The binder covers a patch of the large ribosomal subunit protein eL31, from an unclassified Candidatus Micrarchaeota, where strands lie beside helices. The strands offer polar side chains and backbone groups for hydrogen bonding, the helical part presents leucines, and lysines and arginines give much of the patch a positive charge.

Target sequence: MERVYTFNLREAYKKPYYKRANYAVRLLRKLVVRHLKSEDVKIDPALAEFVRASGQPKPRVKVKAAKFEGGTVKVQLA

Starting sequence of the 77-residue minibinder: QNQESLPSPEDVEEAIRLLQAAVDEGDREEFVIIVNIYLNDGVIPDEIADRIFDVDSIEEGLQVLKEFLEEVKEANQ

Modelled complex:
């Protein structure tokens, strides 16, 4: 199964600068877990870097999430 | 019947009920997750979600959605 989501990560901006990157990635993971109903989430490194590296990240990220047999979810930039 | 640009008042009311429960528990993380769920379901427009996240408290954020509900109701009169 493969779905495209647009997640609004604006909440991460409420964190102090030094916490934003980690919070944003953690939020992204929790959103994927909730939408795809799987704890086994593999975030593509390019996506993680995109979410972490912008000192002023865009609040919205468009992702492609694919759930495989066995329940593993792979998430990448759409 | 279905207007792709505006959700039904009933769908917005359901979102409000679930978000109210998160507000009542003080659960900001659950609030943020539920807003994203309804954003991806087309019930909360992108610009409304941005306004919800821009305010200081989840109580104020819920009020933003309640104001949006009134706009949807007026569009359906």
């Amino acid at each position: 199964m493969e779905r495209v989501y647009t997640f609004n990560l604006r909440e991460a901006y409420k964190k102090p600068y030094y916490k934003r990157a980690n919070y944003a990635v953690r939020l992204l993971r929790k959103l994927v877990v909730r939408h795809l109903k799987s704890e086994d989430v593999k975030i593509d490194p390019a996506l993680a870097e995109f979410v972490r590296a912008s000192g002023q990240p865009k609040p919205r990220v468009k992702v492609k999430a694919a759930k495989f047999e066995g329940g593993t979810v792979k998430v990448q930039l759409a | 019947q279905n207007q792709e640009s505006l959700p039904s008042p009933e769908d917005v009311e359901e979102a409000i009920r679930l978000l109210q429960a998160a507000v009542d528990e003080g659960d900001r993380e659950e609030f943020v997750i539920i807003v994203n769920i309804y954003l991806n379901d087309g019930v909360i427009p992108d610009e409304i979600a941005d306004r919800i996240f821009d305010v200081d408290s989840i109580e104020e954020g819920l009020q933003v959605l309640k104001e949006f509900l009134e706009e949807v109701k007026e569009a359906n009169q």

All structures and outcomes here are computed rather than measured, with each effect resting on how a structure prediction model rates the interface.

At the start, binder helix 2 lies against target Leu27, Lys30, Leu31 and Arg34 and reaches the strand carrying target Thr6 and Asn8. Helix 3 faces target Asn8, Arg10 and Arg60. Each candidate is made from the working design, the best so far, and compared with it. Replacements are always in the binder, and residues belong to the binder unless marked as the target's.

The first candidate carries p.Ile33Leu in helix 2 and is expected to bind about as well as the starting design. Isoleucine rests on target Leu31 and Arg34, whereas leucine rests on target Lys30 and Leu31. Lysine and arginine both have hydrocarbon stems that suit a nonpolar neighbor, so this looks like an even trade. The working design keeps Ile33.

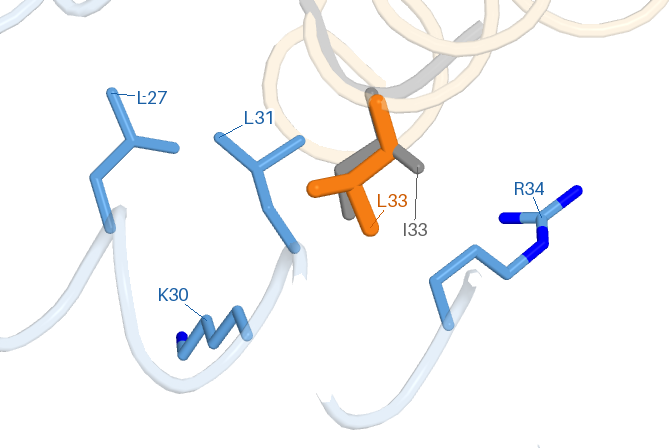
Close-up of p.Ile33Leu, with the old side chain in gray, the new one in orange, and target Leu27, Lys30, Leu31 and Arg34 in blue. Here and below, any dashes link polar atoms that lie close in one sampled model; the text follows the consensus of the predictions, so the two can differ.

Combining p.Val32Leu, p.Asn36Arg and p.Phe53Lys gives what is expected to be a much weaker binder. In helix 2, Val32 touches target Glu11 and Leu27, and Asn36 hydrogen-bonds to the backbone of target Asn8. In helix 3, Phe53 lies against target Asn8 and Arg10. The candidate cannot be placed reliably on the target. Extra bulk and positive charge near a basic surface are plausible causes, but no single replacement can be blamed.

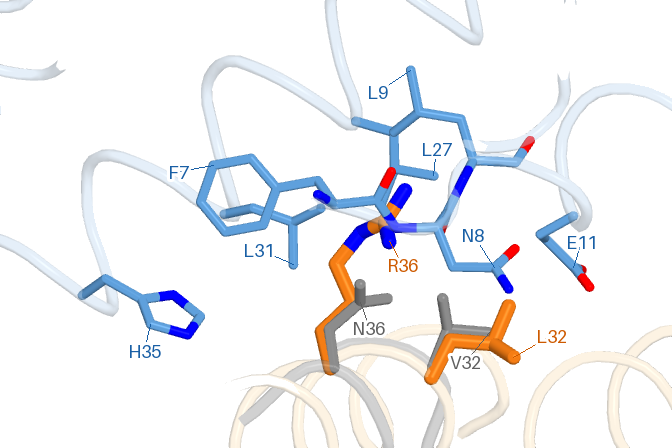
The p.Asn36Arg and p.Val32Leu replacements, laid onto the earlier design's pose near target Asn8, Glu11, Leu27 and Leu31.

With p.Ile37His in helix 2, the design is expected to be a weaker binder. Isoleucine leans on target Arg34. Histidine instead touches target His35 and makes a backbone hydrogen bond to it, while Asn36 settles against target Asn8. These gains apparently do not repay the loss of nonpolar packing along the arginine.

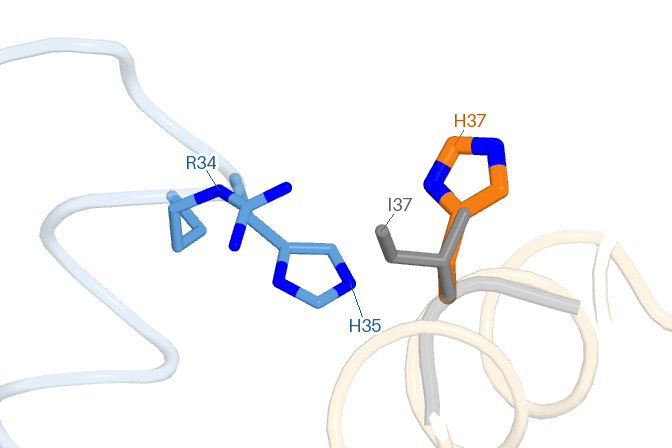
The p.Ile37His replacement beside target Arg34 and His35.

In helix 3, p.Asp46Ser is expected to leave binding about the same. Both aspartate and serine only graze target Arg60, so the negative charge seems to contribute little in this design. Asp46 stays.

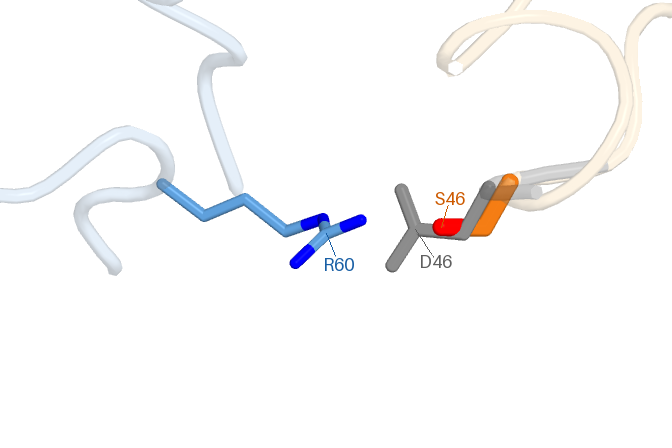
The p.Asp46Ser replacement beside target Arg60.

The candidate with p.Glu29Lys, p.Asp54Asn and p.Asp56Gly is expected to be a far weaker binder. In the working design, Glu29 forms a salt bridge with target Lys30, Asp54 pairs with target Arg10, and the loop residue Asp56 brushes target Lys14. No dependable complex emerges for the candidate. Reversing or removing these negative charges probably spoils the match to the basic surface, though the individual effects cannot be separated.

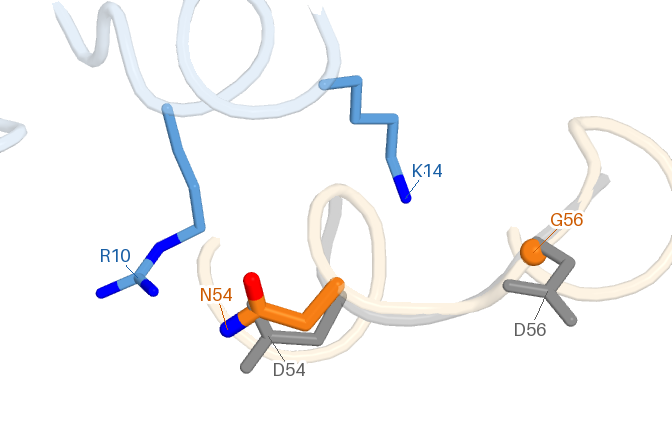
The p.Asp54Asn and p.Asp56Gly replacements, laid onto the earlier design's pose near target Arg10 and Lys14.

Next comes p.Asn36Tyr, which is expected to make a much weaker binder. Asparagine fits against target Leu31 while bonding to the backbone of target Asn8, but with tyrosine the binder's position becomes uncertain. A large ring probably cannot reproduce the short amide's hydrogen bond in that space.

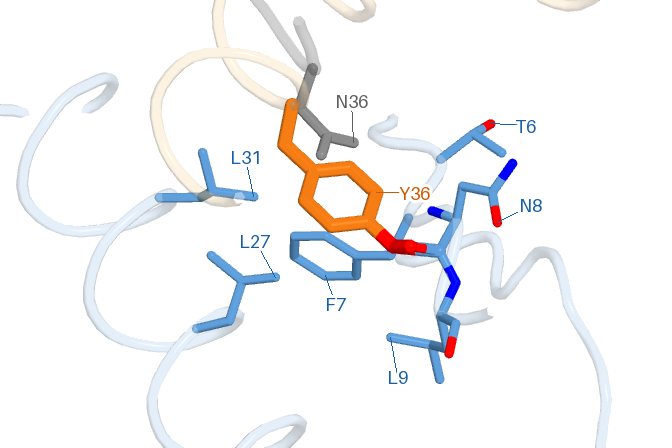
The p.Asn36Tyr replacement among target Thr6, Phe7, Asn8, Leu9, Leu27 and Leu31.

With p.Ala49Ser in helix 3, the design is expected to be a stronger binder. Alanine hardly reaches target Asn8, whereas serine hydrogen-bonds to it. Elsewhere, Leu39 comes to rest on target Thr6, and Asp46 on target Arg60. A hydroxyl adds a polar partner with little bulk, which may help both helices sit closer. Ser49 enters the working design.

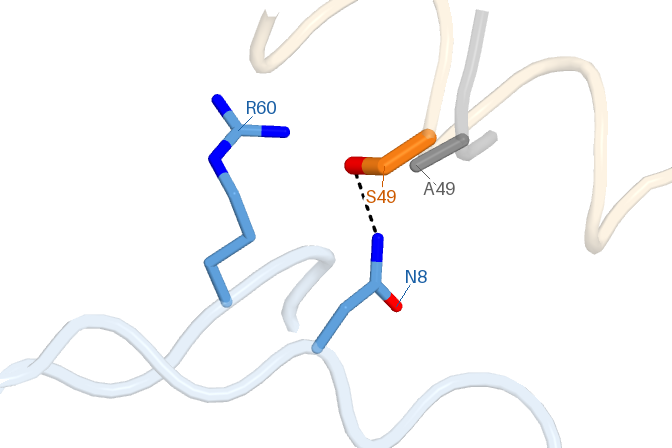
The p.Ala49Ser replacement beside target Asn8 and Arg60.

Introducing p.Ile37Pro is expected to produce a far weaker binder. Ile37 now lies against target Arg34 and His35, and the proline candidate has no trustworthy placement. Proline lacks the backbone hydrogen that a helix uses for internal bonding, so it probably distorts helix 2 as well as removing the isoleucine's packing.

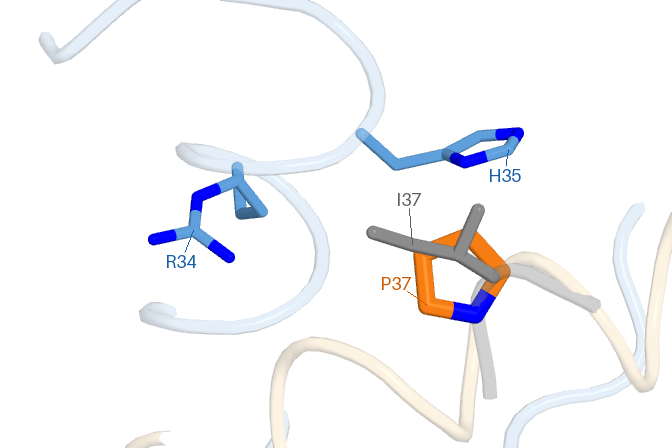
The p.Ile37Pro replacement beside target Arg34 and His35.

The p.Asn36Ala candidate is expected to be a much weaker binder. Asn36 touches target Asn8 and Leu31 and bonds to the former's backbone; with alanine, the model finds no convincing complex. Since both a smaller and a larger side chain fare badly, crowding alone is an unlikely explanation. The amide's fit and hydrogen bond appear to matter.

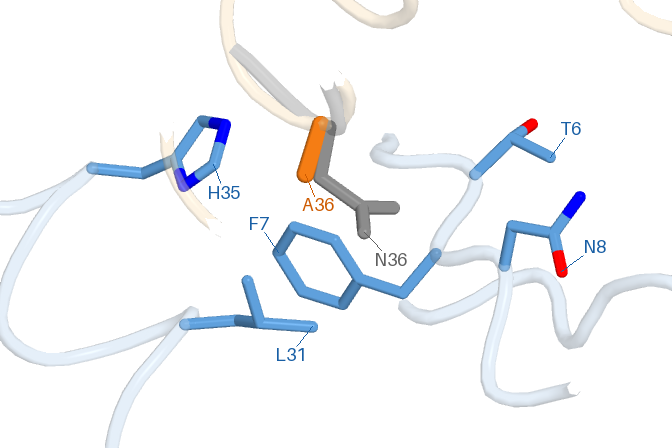
The p.Asn36Ala replacement, laid onto the earlier design's pose near target Thr6, Asn8 and Leu31.

Predicted binding is essentially unchanged by p.Phe53Val. Phenylalanine covers target Asn8 and Arg10, while valine meets target Arg10 and Glu11. The backbone hydrogen bond to target Lys14 persists, as it needs no particular side chain. The ring seems dispensable, but with nothing gained, Phe53 stays.

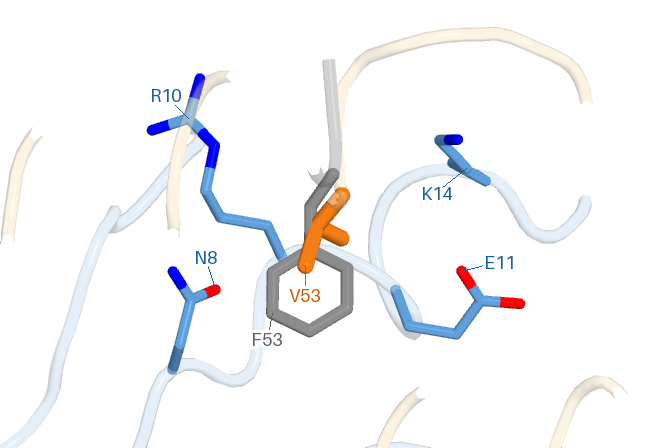
The p.Phe53Val replacement among target Asn8, Arg10, Glu11 and Lys14.

Together, p.Glu29Asp, p.Ser49Ala and p.Asp50Glu are expected to yield a far weaker binder. Asp29 keeps the salt bridge to target Lys30 and adds a hydrogen bond to target Tyr23, but no longer lies along the lysine. Ala49 gives up the bond to target Asn8. Glu50 retains the polar links to target Asn8, Arg10 and Arg60, yet loses close packing with target Arg10 and Pro59.

Elsewhere, Ile33 gains contact with target Lys30, while Leu39 loses its packing against target Thr6, as does Asp54 against target Arg10. Every charge is preserved, which suggests that side-chain length and hydrogen bonding also count, although each replacement's share is unknown.

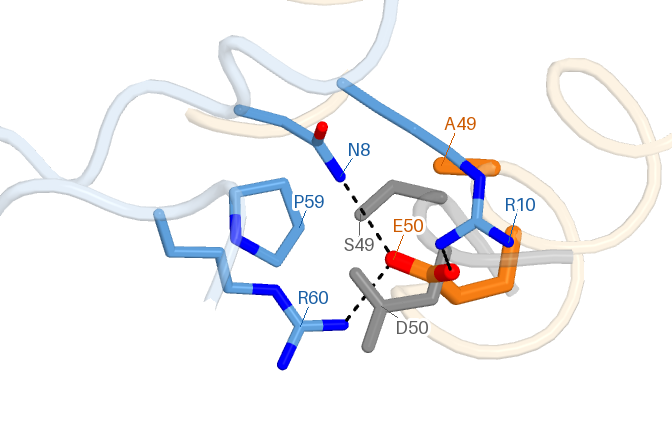
The p.Asp50Glu and p.Ser49Ala replacements near target Asn8, Arg10, Pro59 and Arg60.

With p.Phe53Met, the candidate is expected to be neither a stronger nor a weaker binder. Flexible, nonpolar methionine reproduces the phenylalanine's contacts with target Asn8 and Arg10, and the backbone bond to target Lys14 remains. This again suggests tolerance for different hydrophobic shapes. The working design is unchanged.

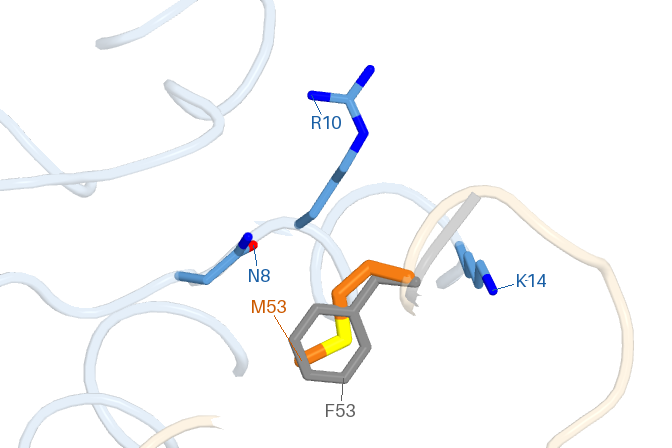
The p.Phe53Met replacement beside target Asn8, Arg10 and Lys14.

The candidate combining p.Ile33Leu, p.Val43Ala and p.Asp56Glu is expected to be a stronger binder. Leu33 keeps contact with target Leu31 and exchanges target Arg34 for target Lys30. Loop positions 43 and 56 make no lasting contact with the target before or after. The contacts do not explain the gain, particularly as p.Ile33Leu alone is neutral in the starting design. All three replacements join Ser49 in the working design.

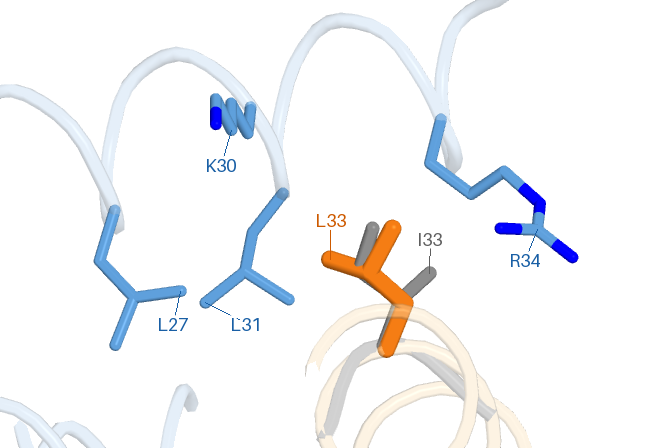
The p.Ile33Leu replacement among target Leu27, Lys30, Leu31 and Arg34.

Applying p.Ile37His, p.Asp54Ala and p.Val55Lys is expected to give a weaker binder. Position 37 leaves target Arg34 and only skims target His35. Ala54 loses the aspartate's salt bridge and packing with target Arg10, while Lys55 preserves the loop's backbone bond to target Lys14. Leu33 picks up target Arg34, but Asp50 also lets go of target Arg10, and Arg28 no longer packs against target Glu11. The loosening around target Arg10 may contribute, though it cannot be separated here from the histidine's effect.

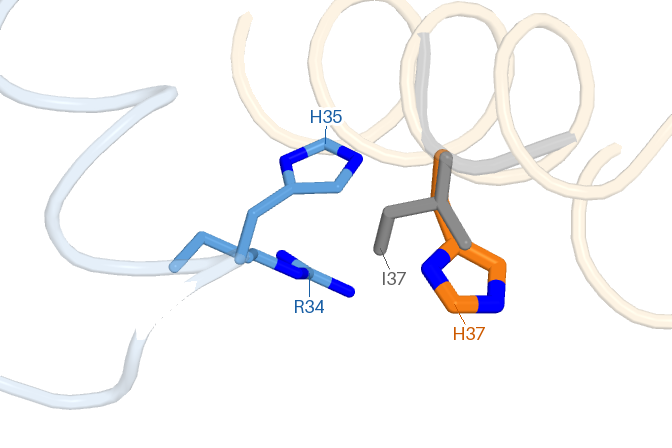
The p.Ile37His replacement near target Arg34 and His35.

On its own in this working design, p.Ile37His is expected to make a weaker binder. Packing against target Arg34 again gives way to a glancing contact with target His35, and Asn40 loses a backbone hydrogen bond to target Arg3. Histidine thus falls short in both backgrounds, suggesting that its flat, polar ring suits the site less well than isoleucine does.

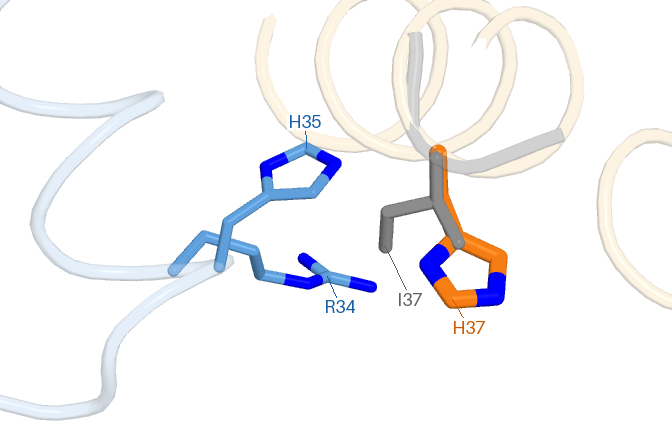
The p.Ile37His replacement with target Arg34 and His35.

A candidate bearing p.Ile37Met, p.Asn40Pro and p.Phe53Asn is expected to be a much weaker binder. Beforehand, Ile37 meets target Arg34, Phe53 covers target Asn8 and Arg10, and Asn40 rests on target Tyr5 while hydrogen-bonding to target Arg3 and the backbone of target Thr6. The new complex is too uncertain to read contacts from. Proline could disturb helix 2 where it meets the strand, but the other replacements may also contribute.

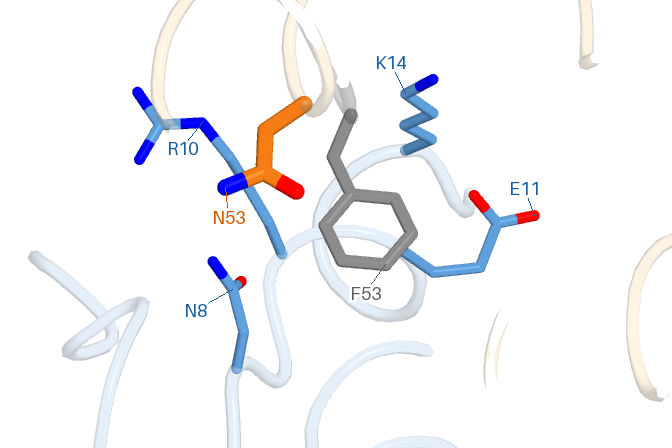
The p.Phe53Asn replacement, laid onto the earlier design's pose near target Asn8, Arg10, Glu11 and Lys14.

Near the binder's amino terminus, p.Ser5Pro makes no appreciable difference to expected binding. Neither residue has a steady contact with the target, and this loop presumably accommodates proline more easily than an interface helix does. Ser5 is retained.

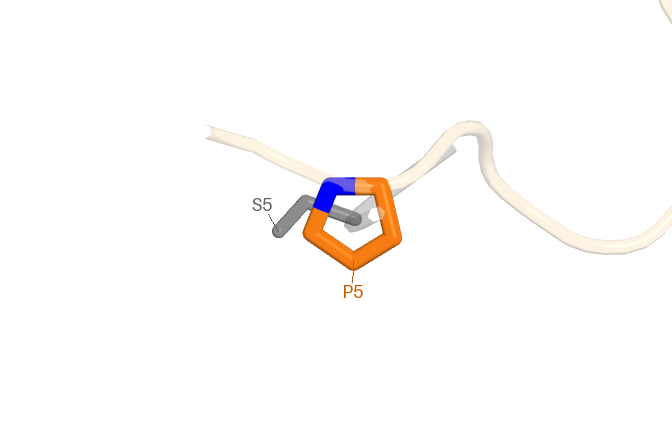
The p.Ser5Pro replacement, with no target residue close enough to be drawn.

In helix 1, p.Glu10Ala is expected to give a binder of similar strength. Neither glutamate nor alanine engages the target, which suggests that a negative charge without a nearby partner adds little. The replacement is not carried forward.

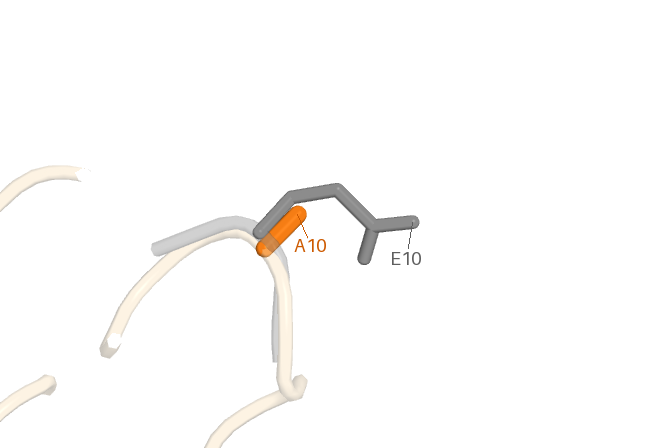
The p.Glu10Ala replacement, with no target residue near enough to show.

Made in the current working design, p.Asn36Tyr is expected to yield a far weaker binder. Asparagine nestles against target Asn8 and Leu31 and bonds to the strand's backbone, whereas tyrosine again leaves the binder without a reliable position. The gains made elsewhere apparently cannot compensate.

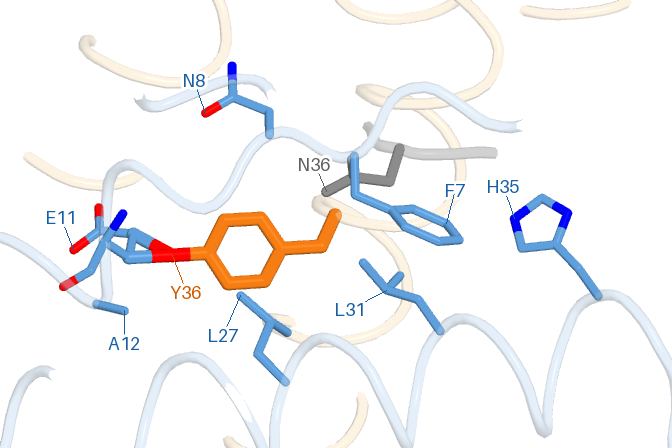
The p.Asn36Tyr replacement among target Phe7, Asn8, Glu11, Leu27, Leu31 and His35.

The best design overall carries p.Ile33Leu, p.Val43Ala, p.Ala49Ser and p.Asp56Glu. It is expected to be a much stronger binder than the starting design, and its interface is predicted with confidence.

Final sequence: QNQESLPSPEDVEEAIRLLQAAVDEGDREEFVLIVNIYLNDGAIPDEISDRIFDVESIEEGLQVLKEFLEEVKEANQ

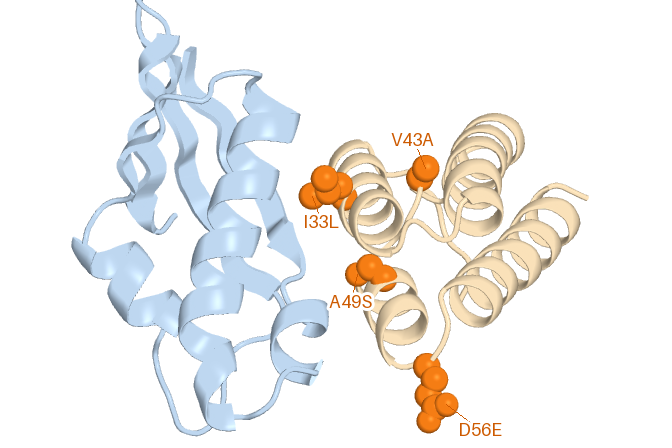
The whole final complex, with the target in pale blue, the binder in pale orange, and the side chains that differ from the start as orange spheres.

Against this target, the predictions favor compact polar side chains around target Asn8: Asn36 to bond with its backbone, and Ser49 to add a hydrogen bond from helix 3. They favor isoleucine at position 37 against target Arg34. Other nonpolar sites are more tolerant, with isoleucine or leucine serving at 33, and phenylalanine, methionine or valine at 53. The favored design also keeps Asn40 along the target's strand, Glu29 opposite target Lys30, and Asp50 and Asp54 around target Arg10, although the evidence for these, as for Ala43 and Glu56, comes only from combined replacements.

The predictions argue against tyrosine or alanine at 36, histidine at 37, and proline in the contacting stretch of helix 2. More tentatively, they discourage removing, reversing or resizing the acidic side chains paired with target Arg10 and Lys30.